# Sequence variants of a minibinder against the relaxosome protein MobC

Target, the plasmid mobilization protein MobC from Enterobacterales: MSYRDRYQRKHSITLCLNDDELKQVEELALNLQKPKATAIRELILNKQSTLKKSINRNINSDVVYQLNKIGVNINQISRAINTDIDKFISHDFAEDFLNVFEEIITEIELIKSKI

Starting minibinder, 66 residues: SKAEEILENMVKQLVPLALFALEELKKSGKAPEKILERVARITRKLMSFFPLDWSETERKIEEAMQ

The site is largely helical and hydrophobic. Binder helix 1 lies along target L67, I70, I74 and I81, while helix 2 covers target L98, F101 and I105, beside the acidic E95, E102 and E109. All structures and effects described here are predictions from modelling, and none has been tested by experiment. Each step mutates the parent sequence, meaning the best design up to that point.

## 1. I6V

Relative to the parent sequence, I6V is predicted to be neutral for binding. Isoleucine and valine at this helix 1 position both rest against target L67, so the extra carbon appears dispensable. The binder keeps I6.

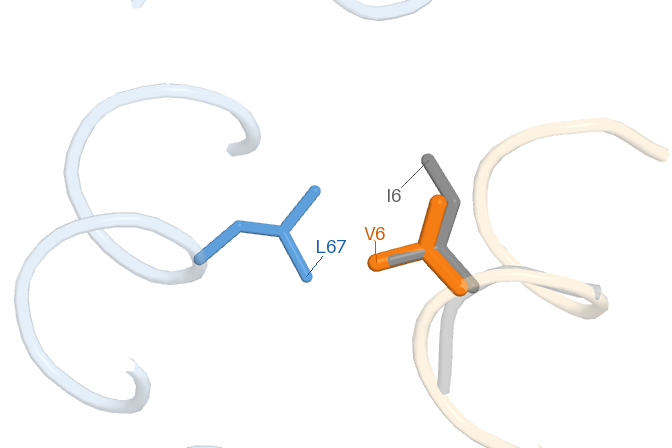
I6V beside target L67, with the old side chain in gray, the new one in orange and the target in blue. The close-ups each come from a single predicted structure, whose polar contacts are dashed; the text follows the consensus of the predictions, so the two can differ.

## 2. A3P

Should A3P be adopted, the target is expected to be held about equally tightly. Near the start of helix 1, alanine touches target V63 and I115, whereas proline reaches only V63. The lost contact seems to matter little, and A3 stays.

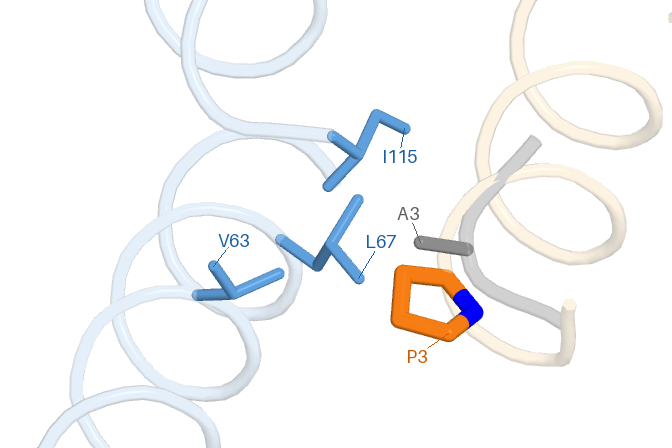
A3P with target V63, L67 and I115.

## 3. K45R

With K45R installed, the design is modelled as an equivalent binder. On helix 2, arginine reproduces the lysine's contact with target I105 and its salt bridge to E109. Binder L25 and S28 lose touch with target F88 and I89, respectively, at no evident cost. The parent sequence is unchanged.

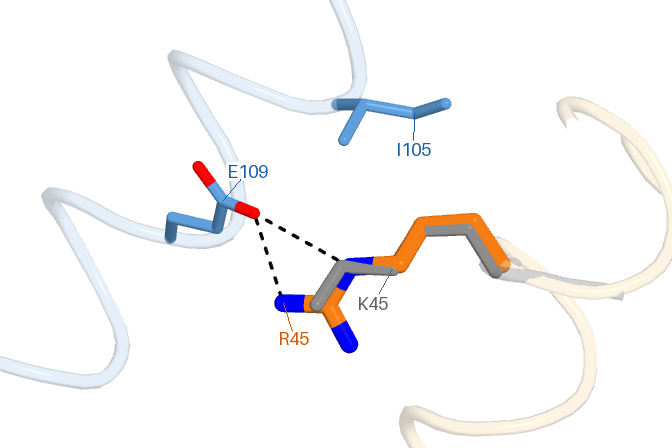
K45R with target I105 and E109.

## 4. M10Q

Predicted binding improves after M10Q. The helix 1 methionine lies against target L67, I70 and I74. Glutamine still meets I70 and I74, and it forms a hydrogen bond to the backbone of L67. The gain plausibly comes from adding a directional polar interaction while keeping a side chain of similar length. M10Q enters the parent sequence.

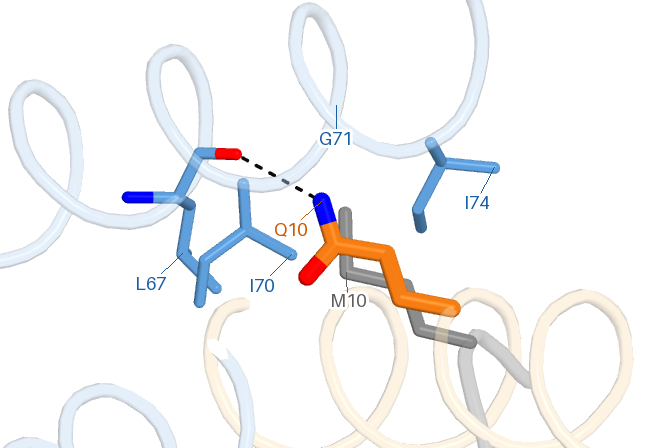
M10Q with target L67, I70, G71 and I74.

## 5. L14W+F20M

The L14W+F20M change seems, in the model, to hurt severely. In the parent's helix 1, L14 sits among target I74, F101 and I104, and F20 contacts target I81. The variant cannot be placed reliably on the target. Tryptophan may be too bulky for this space, but its effect cannot be separated from the loss of the ring at position 20. Neither mutation is kept.

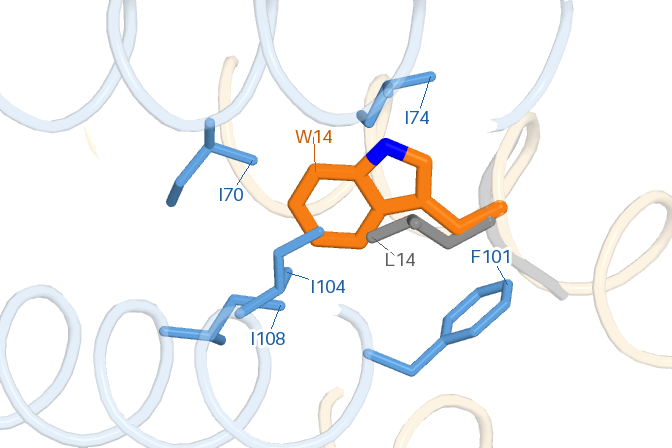
L14W overlaid on the parent's pose, with target I70, I74, F101, I104 and I108.

## 6. K45H

Once K45H is made, the binder is expected to grip the target about as tightly as the parent sequence does. Histidine stays against target I105 and replaces the salt bridge to E109 with a hydrogen bond. Together with step 3, this suggests that several polar partners suit that glutamate. K45 is retained.

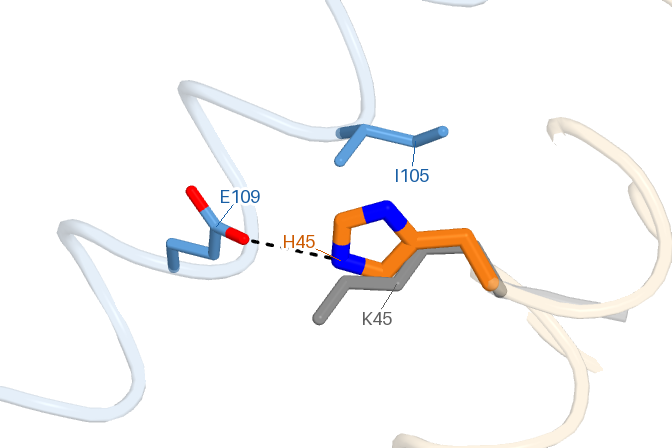
K45H with target I105 and E109.

## 7. P16A

P16A is likely neutral for binding, according to the model. Neither residue makes a lasting contact with the target from this position in helix 1. Alanine generally suits a helix better than proline, but no advantage emerges here, and P16 remains.

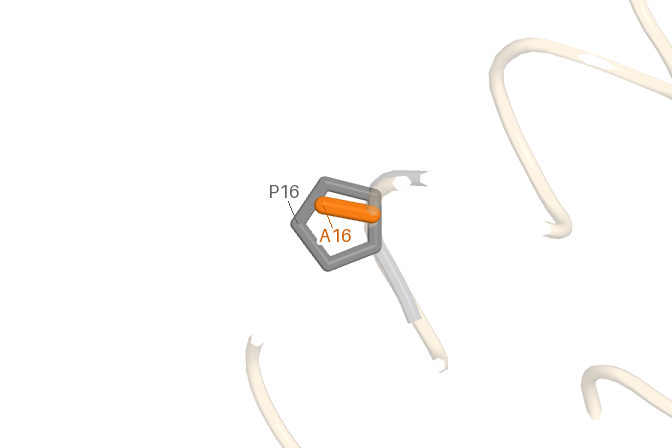
P16A, with no target residue near enough to be drawn.

## 8. E24M

If E24M is adopted, the computed hold on the target stays about the same. Both side chains lean on target I85 from helix 1. The aliphatic stem of glutamate may already supply what this contact needs, leaving little to gain from removing the charge. The mutation is not carried forward.

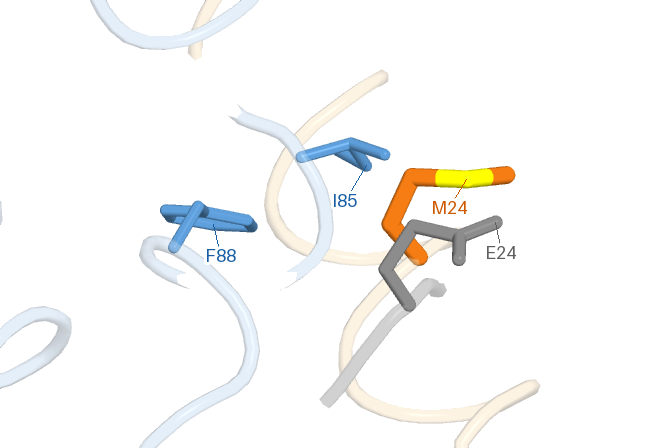
E24M with target I85 and F88.

## 9. L7R+F50I

With L7R+F50I installed, the design is predicted to be a far inferior binder. Binder L7, in helix 1, nestles among target L67, I108, I111 and K112, while the binder's loop residue F50 only grazes K112. No dependable binding arrangement emerges for the variant. Placing a positive charge among hydrophobic residues and beside a lysine is a plausible cause, although F50I may contribute. Both mutations are dropped.

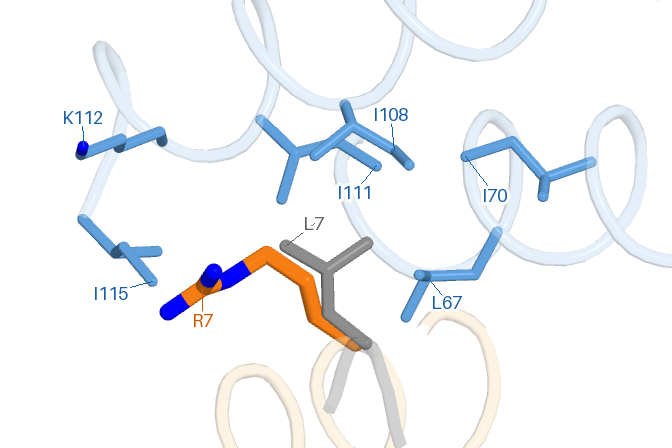
L7R with target L67, I70, I108, I111, K112 and I115.

## 10. I42S

Modelled binding deteriorates after I42S. From helix 2, isoleucine spans target L98, F101, E102 and I105, whereas serine merely brushes E102 and I105. The small polar side chain probably leaves this mostly hydrophobic patch poorly covered, and a new contact between binder I35 and target L98 does not make up for it. I42 stays.

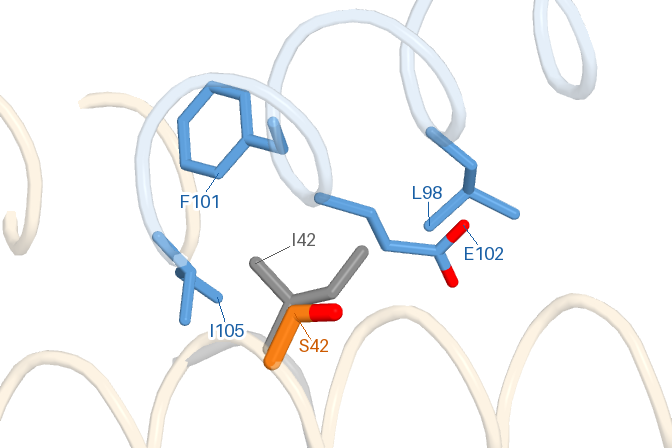
I42S with target L98, F101, E102 and I105.

## 11. E4H

The E4H change seems to do little to predicted binding. Histidine, like glutamate, touches target I115 from the beginning of helix 1. Contacts of binder L7 with target K112 and of binder P32 with target H91 disappear without apparent penalty. The parent sequence keeps E4.

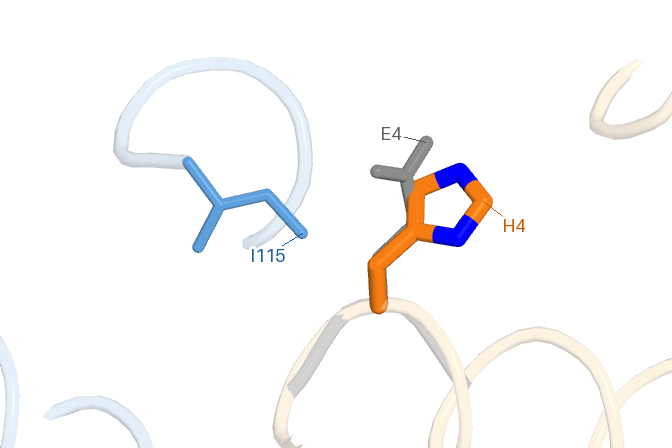
E4H with target I115.

## 12. I35M

Once I35M is made, the computed grip on the target roughly matches that of the parent sequence. The helix 2 isoleucine meets target H91 and E95, and methionine also reaches A94, while binder F49 loses its packing against target K112. A longer nonpolar side chain appears to offer no net benefit, so it is not adopted.

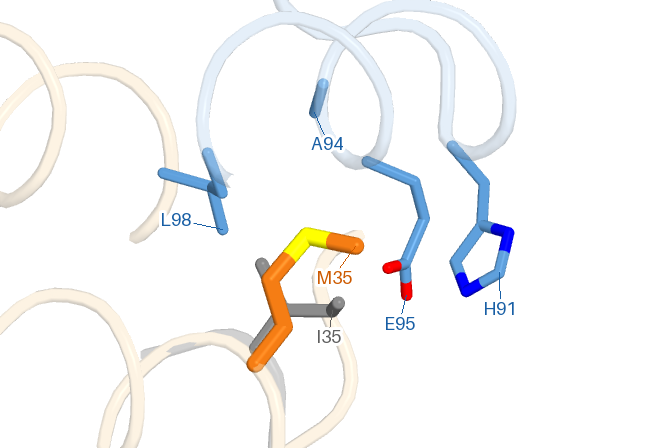
I35M with target H91, A94, E95 and L98.

## 13. L7Y+I42Y

Relative to the parent sequence, L7Y+I42Y is predicted to be strongly detrimental. In the parent, binder L7 fits against target L67, I108, I111 and K112, and binder I42 against target L98, F101, E102 and I105. The variant's position on the target is too uncertain to assign contacts. Large, polar-tipped rings may overfill sites suited to aliphatic side chains, though either mutation or both could be responsible. The parent sequence stands.

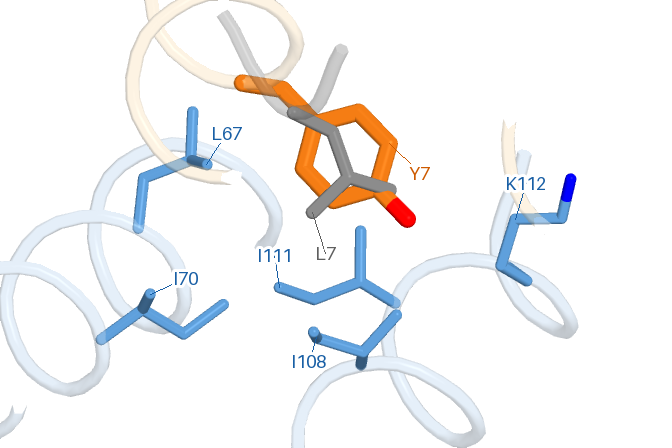
L7Y with target L67, I70, I108, I111 and K112.

## 14. L14A+I35R

Should L14A+I35R be adopted, the target is expected to be held more tightly. On helix 1, alanine keeps the leucine's contact with target I74 but gives up F101 and I104, and binder E4 parts from target I115. On helix 2, where isoleucine only rests against target H91 and E95, arginine adds a hydrogen bond to H91, a salt bridge to E95 and packing against A94 and L98.

Charge pairing at this polar edge is a reasonable explanation, consistent with the neutral result for uncharged methionine. Neither mutation is tested alone, however, so the credit cannot be divided. Both join the parent sequence.

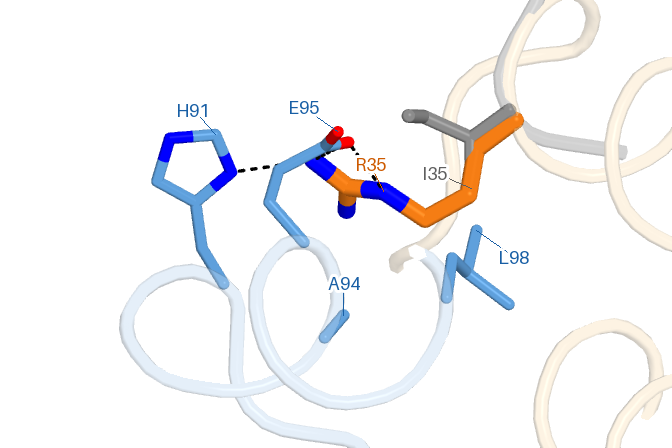
I35R with target H91, A94, E95 and L98.

## 15. L46F+F49M

With L46F+F49M installed in helix 2, the design is modelled as an inferior binder. Binder L46 touches only target I105, and phenylalanine extends to F101 and I104. At position 49, methionine preserves the contacts with target I105, I108 and E109 and the backbone hydrogen bond to K112.

Along helix 1, binder L25 and S28 gain contacts with target F88 and I89, while binder A14 and F20 lose theirs with target I74 and I85. These mixed changes do not clearly explain the decline. The pair is not kept.

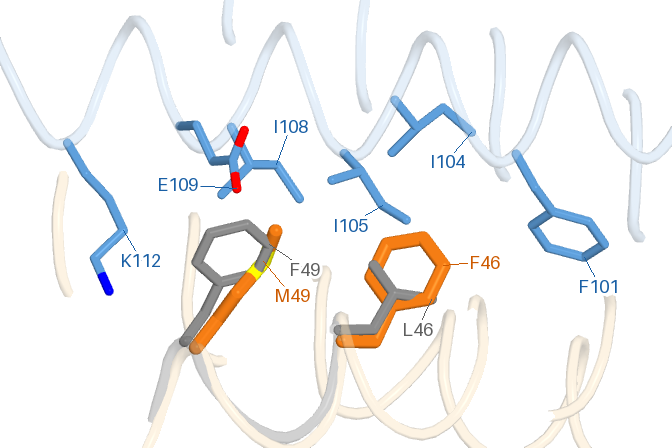
L46F+F49M with target F101, I104, I105, I108, E109 and K112.

## 16. V39A

Computed binding improves after V39A. The helix 2 valine presses on target L98, which alanine scarcely reaches. Elsewhere, binder A21 exchanges target F88 for F101, and binder E4 regains target I115. Binder A14 and L17 lose contact with target I74 and S78, respectively, and binder E24 comes close to the like-charged target D86. The smaller side chain may let the helices settle differently, but the contacts alone do not establish why this helps. V39A is carried forward.

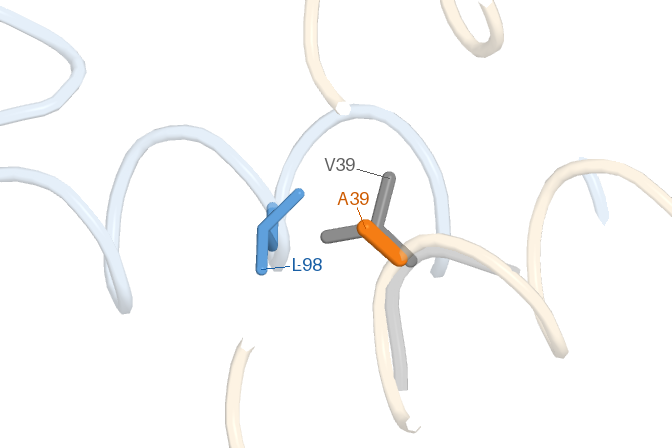
V39A with target L98.

## The best-ranked design and the target's preferences

The best design of the series carries M10Q+L14A+I35R+V39A. It ranks far above the starting design in predicted binding, and its interface is modelled with confidence.

Final sequence: SKAEEILENQVKQAVPLALFALEELKKSGKAPEKRLERAARITRKLMSFFPLDWSETERKIEEAMQ

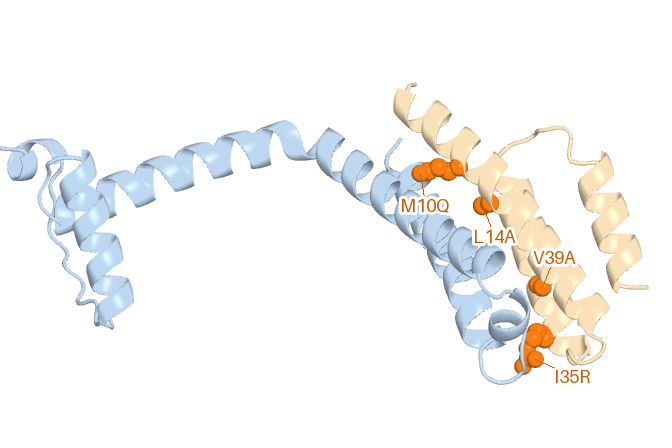
The whole final complex, with the target in pale blue, the binder in pale orange and the side chains that differ from the start as orange spheres.

The predictions favor a hydrophobic interface built on medium-sized aliphatic side chains, with binder L7 against target L67, I108 and I111, and binder I42 against target L98, F101 and I105. Binder L17, F20, L46 and F49 extend this surface. Alanine is preferred to valine at binder position 39, and it is accommodated at position 14 when introduced with R35.

The favored polar residues each have a specific partner. Binder Q10 hydrogen-bonds to the backbone of target L67, while binder R35, R38 and K45 pair with the acidic row of target E95, E102 and E109. Position 45 also accepts arginine or histidine, and the mutations tried at binder positions 3, 4, 6, 16 and 24 make little predicted difference.

The models argue against serine at position 42 and against L46F+F49M. They argue most strongly against the combinations that put charge or a large aromatic ring into the hydrophobic interface: arginine or tyrosine at binder position 7, tryptophan at 14 and tyrosine at 42, each tested only alongside another mutation.